Student: The target is acyl carrier protein: MSGENTFEKVKSIVVEQLGVDEKEVKLDAAFIDDLGADSLDIVELIMAFEEEFNIEIPDDVAEKIKTVQDTVDYIEKEKKRKLTMRTRGKPGGFPSGILNGGKNGEAARTKNR

The starting minibinder is: GYVDVEDEFEFGGRRYRFRARVEYEDEEEYGERYYRLRSDIELELNGRPVPAPHFNFPFRLRVTDDESEEEFYRRAQRIVRLLLIMYLARNQ

Every structure and every change in binding here comes from prediction, not measurement. What does the binder mutation pair D40Q+R81Y do?

Tutor: Predicted affinity is lower than at the start. Binder R81, on the helix, forms a salt bridge with target D59, while binder D40 has no steady contact. Losing that charge pair may matter, but the variant cannot be placed reliably, so its contacts are unknown.

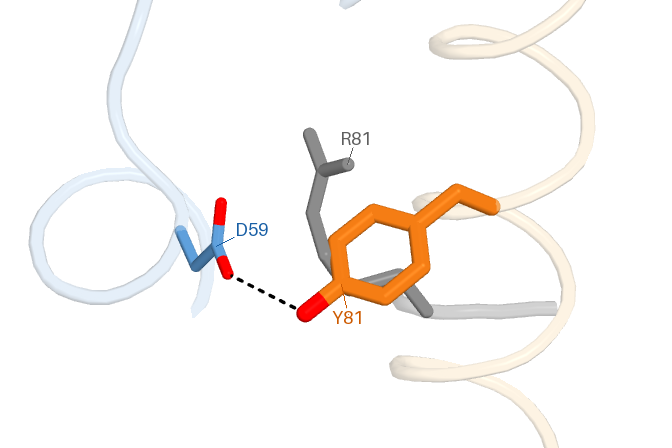
R81Y beside target D59, with the old side chain gray, the new one orange and target residues blue. Dashes in these pictures mark polar contacts in a single prediction; a bond that most other predictions lack is treated as absent in the text.

Student: How about I79V+R90N?

Tutor: Predicted affinity is essentially unchanged, so the start remains the running best. On the binder helix, valine rests against target M47 as isoleucine does. R90's hydrogen bond to target S39 dwindles to a glancing contact with asparagine, suggesting the bond is dispensable.

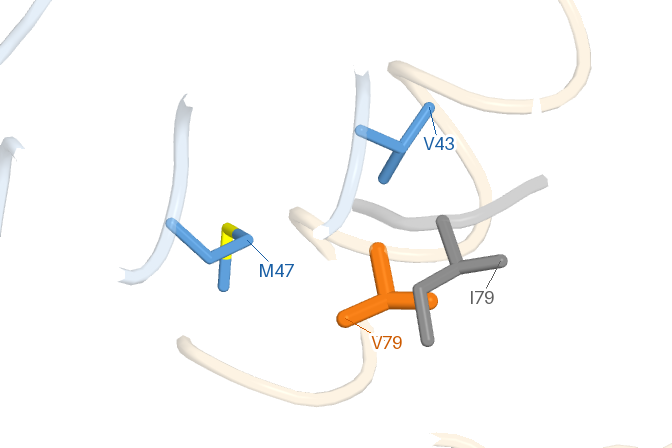
I79V with target V43 and M47.

Student: And Y2S+R78N?

Tutor: Predicted affinity is much lower. Binder Y2 only grazes target N112, but R78, on the binder helix, forms salt bridges with target E50 and D59 and hydrogen-bonds to the target's I57 backbone. Short, neutral asparagine probably cannot replace it, though the new pose is too uncertain to tell.

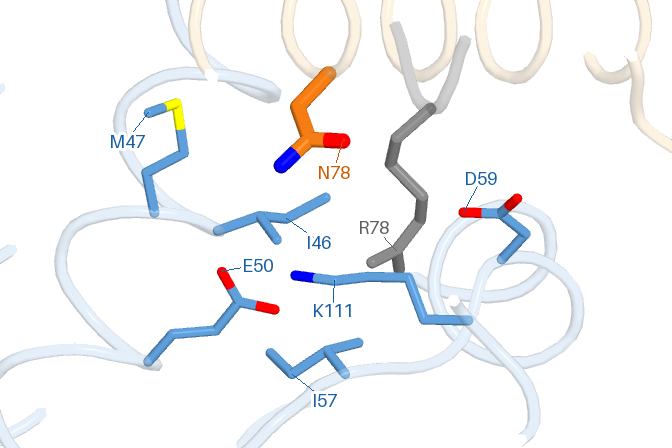
R78N with target E50, I57 and D59.

Student: What happens with F57R+M86L?

Tutor: Predicted affinity is much higher, and both mutations carry forward into the running best. In a binder loop, R57 keeps phenylalanine's contact with target L40 and adds salt bridges to target D38 and D41. Arginine's long, positively tipped chain seems suited to a leucine flanked by acids. On the binder helix, L86 keeps methionine's contact with target I42 but not S39.

The pose shifts too: binder F55 meets target L40, binder L82 meets target I46, and binder R60 makes a backbone hydrogen bond to target E44. Neither mutation can be credited alone.

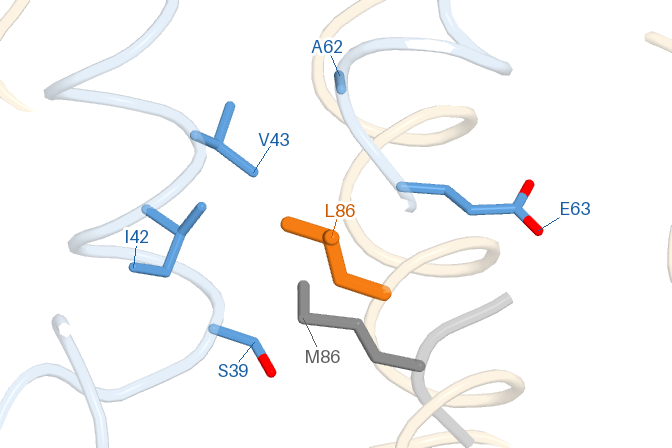
M86L with target S39, I42 and V43.

Student: What does E71K+R78H do to that design?

Tutor: It lowers predicted affinity. Binder K71 gains a salt bridge to target E51, where glutamate has no steady partner. Binder H78 still touches target M47 and hydrogen-bonds to E50, but arginine's salt bridges and backbone bond disappear as the pose moves. Those losses plausibly outweigh the gain.

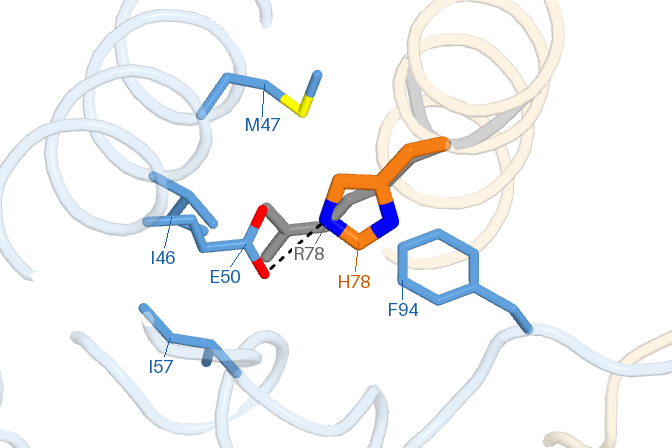
R78H near target M47, E50 and I57, with the old binder laid onto the new pose.

Student: And F55W+R78M?

Tutor: Predicted affinity falls sharply. Binder W55 lies against target L40 as phenylalanine does, but M78 holds none of arginine's contacts, and binder R60 loses its bond to target E44. Methionine has length but no charge, which may explain the drop.

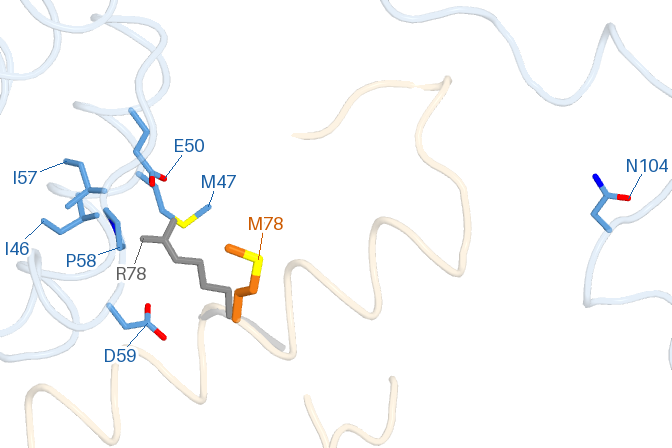
R78M with target M47, E50, I57 and D59.

Student: How does F59N+R81G fare?

Tutor: It comes out lower in predicted affinity. F59, on a binder strand, covers L40, V43 and E44 of a target helix, whereas small, polar asparagine reaches only L40. Glycine removes binder R81's salt bridge to target D59 and may loosen the binder helix. Either mutation could be responsible.

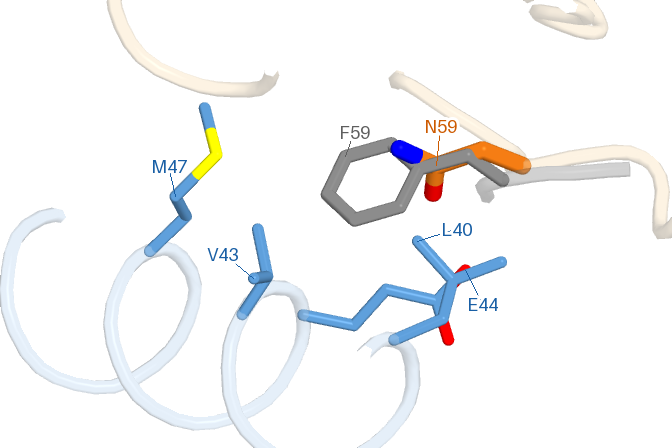
F59N with target L40, V43 and E44.

Student: What about R57Y+L83E?

Tutor: Predicted affinity is lower. Binder Y57 retains target L40 but loses the salt bridges to D38 and D41. Binder E83 hydrogen-bonds to target S39 and touches L40, but gives up leucine's contact with V43. A negative charge probably fits poorly against this hydrophobic patch.

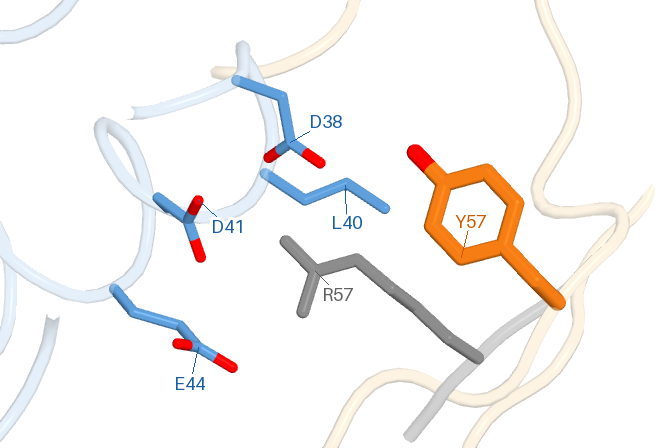
R57Y with target D38, L40 and D41.

Student: And the round with F59Y+R60N?

Tutor: The prediction is for lower affinity. Binder N60 preserves the backbone hydrogen bond to target E44. Binder Y59 keeps target L40 and E44 but loses V43, so its hydroxyl may disturb the fit. Removing a positive charge near an acidic surface could also contribute.

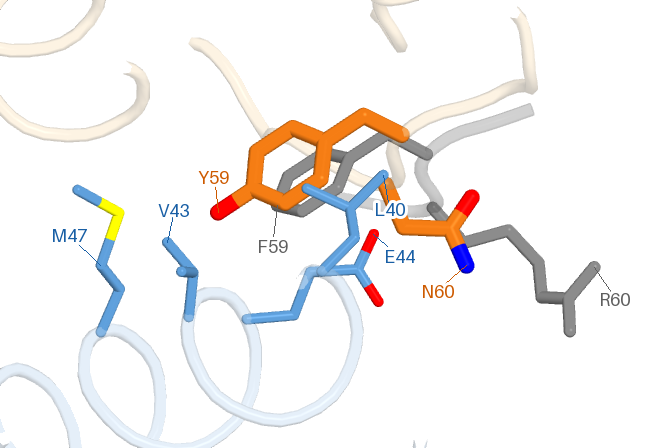
F59Y+R60N with target L40, V43, E44 and M47.

Student: What comes of P58Y+R78T?

Tutor: Much lower predicted affinity. Binder P58, in a loop, only brushes target E44, and tyrosine there finds no steady partner. Binder T78 just grazes target M47, apparently too short to replace arginine's links to E50, I57 and D59.

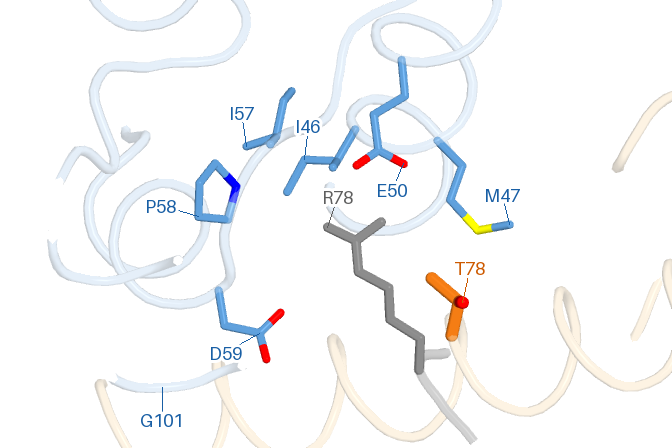
R78T with target M47, E50, I57 and D59.

Student: And E71P+R78M?

Tutor: Predicted affinity is far lower. Binder position 71 has no steady contact before or after, though proline could strain the helix. M78 again loses all of arginine's contacts. Two large drops sharing R78M point toward that mutation without isolating it.

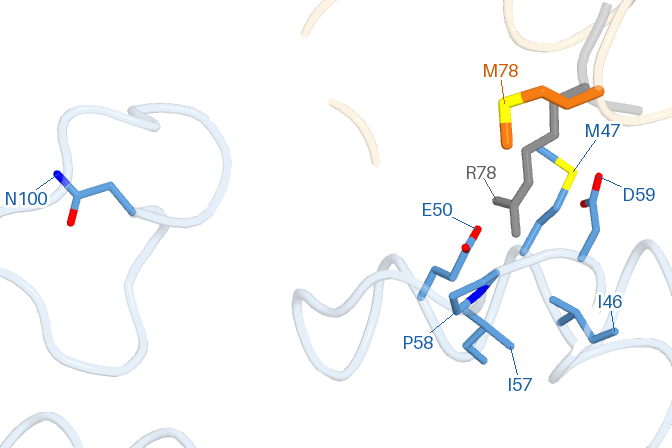
R78M beside target I46, E50 and D59.

Student: How does R78H+R81L compare?

Tutor: Predicted affinity drops steeply. In a shifted pose, binder H78 manages a hydrogen bond to target D59, which binder L81 hardly reaches. Both arginines' salt bridges are gone, probably leaving this acidic patch poorly matched.

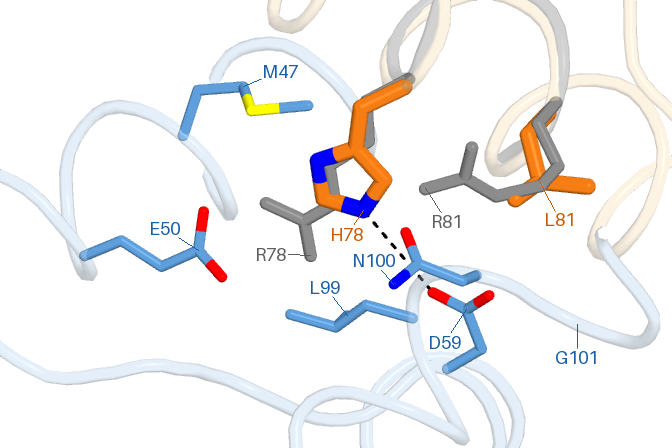
R78H+R81L near target M47, E50 and D59, with the old binder laid onto the new pose.

Student: What about R78Q+I85Y?

Tutor: Predicted affinity is much lower. On the binder helix, Y85 keeps isoleucine's contacts with target D59 and E63 and adds D60, while binder L86 and A89 also reach target E63. But Q78 makes no lasting contact, and the extra packing apparently cannot compensate.

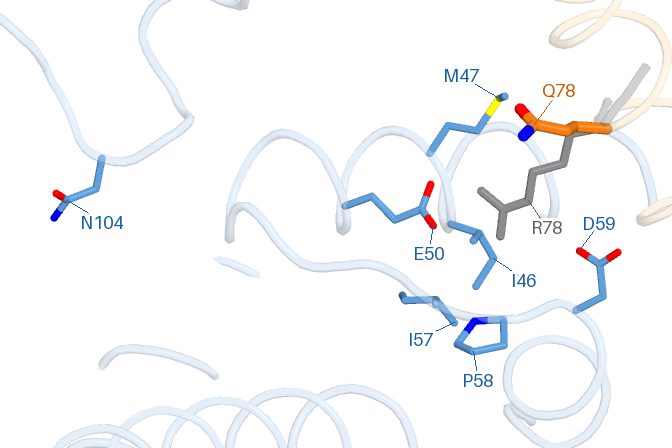
R78Q with target E50, I57 and D59.

Student: And R78S+R81S?

Tutor: This pair lowers predicted affinity. Binder S78 loses hold of the target, and S81 only skims target D59 and K111, so the salt bridges from both positions vanish. The contacts don't explain why this costs less than most rounds that replace R78.

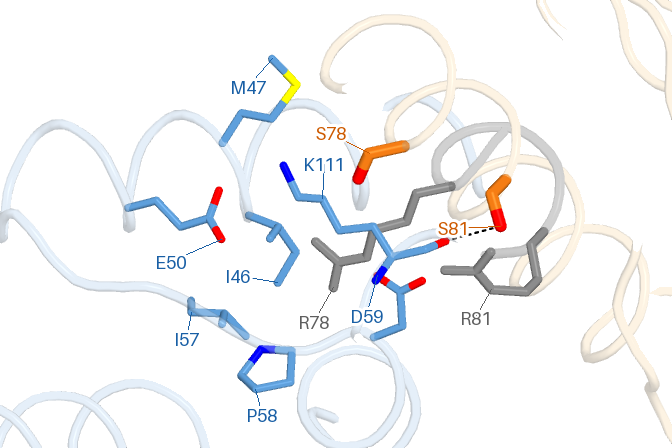
R78S+R81S with target E50, D59 and K111.

Student: What does R57E+R81Y give?

Tutor: Lower predicted affinity. Binder E57 scarcely meets target L40 and loses the salt bridges to D38 and D41, which likely repel it. Binder Y81 leans on target D59 and R109 but cannot form arginine's salt bridge.

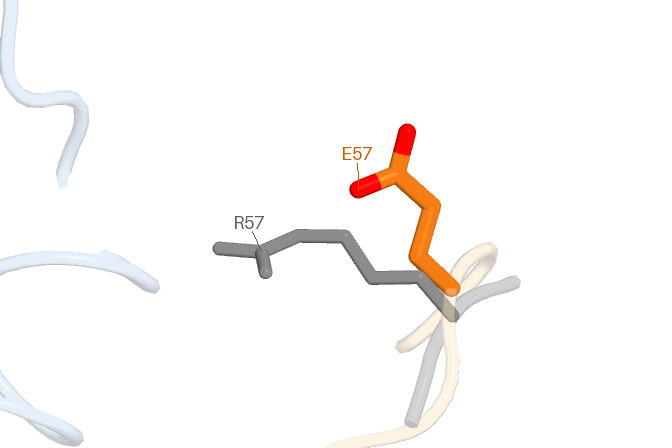
R57E, with the old binder laid onto the new pose and no target residue close enough to draw.

Student: How about S39F+F55Y?

Tutor: Predicted affinity is much higher, and both mutations join the running best. The binder's own S39, on a strand, has no steady contact, while phenylalanine there lightly touches target L40. Binder Y55 sits against that leucine as F55 does.

The rings may enclose target L40 better or steady the binder loop, but the contacts don't account for so large a gain. The shifted pose even separates binder R78 from target M47, and binder L82 from target I46 and A62.

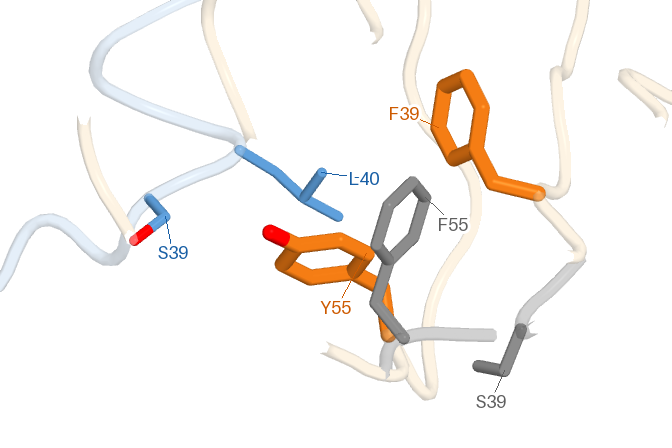
Binder S39F+F55Y with the target's S39 and L40.

Student: And E69K+R78L?

Tutor: Predicted affinity is far lower. Binder position 69 has no steady contact either way. Binder L78 touches target I98 but lacks arginine's salt bridge to E50 and bond to the I57 backbone, and binder L83 slips off target S39. Hydrophobic contact seems a poor substitute for those polar links.

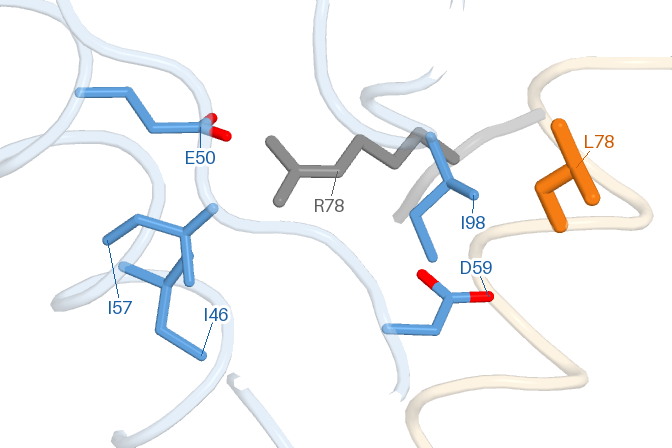
R78L with target E50, I57 and I98.

Student: Which design ranks highest overall?

Tutor: The one carrying S39F+F55Y+F57R+M86L, with much higher predicted affinity than the start and a confidently modelled interface: GYVDVEDEFEFGGRRYRFRARVEYEDEEEYGERYYRLRFDIELELNGRPVPAPHYNRPFRLRVTDDESEEEFYRRAQRIVRLLLILYLARNQ

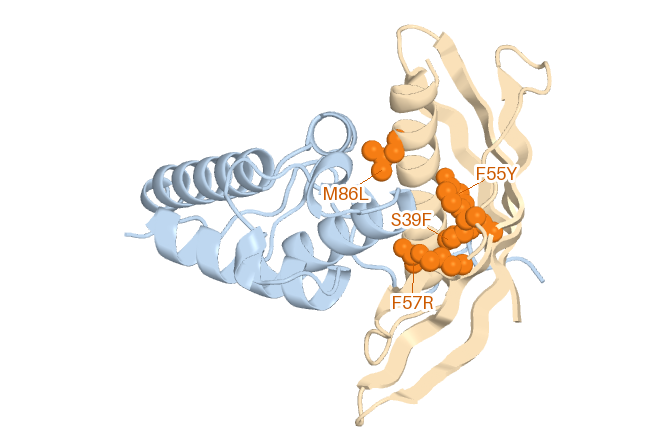
The whole final complex, target pale blue and binder pale orange, with side chains that differ from the start as orange spheres.

Student: So what does this target want from a binder?

Tutor: The predictions favor a hydrophobic center bordered by arginines. In the center, binder F59, I79, L82, L83 and L86 cover the target helix bearing L40, I42, V43 and M47. Binder F39 and Y55, favored as a pair, put aromatic rings near target L40.

Around the edge, binder R57 pairs with target D38, D41 and E44, binder R62 with target E51, and binder R81 with target D59. Binder R78, which holds target E50 and the I57 backbone, has the most consistent support: every variant replacing it has lower predicted affinity, though each carries a second mutation.

The predictions disfavor neutral replacements for the arginines at binder positions 57, 78 and 81, acids at 57 or 83, and more polar side chains at 59.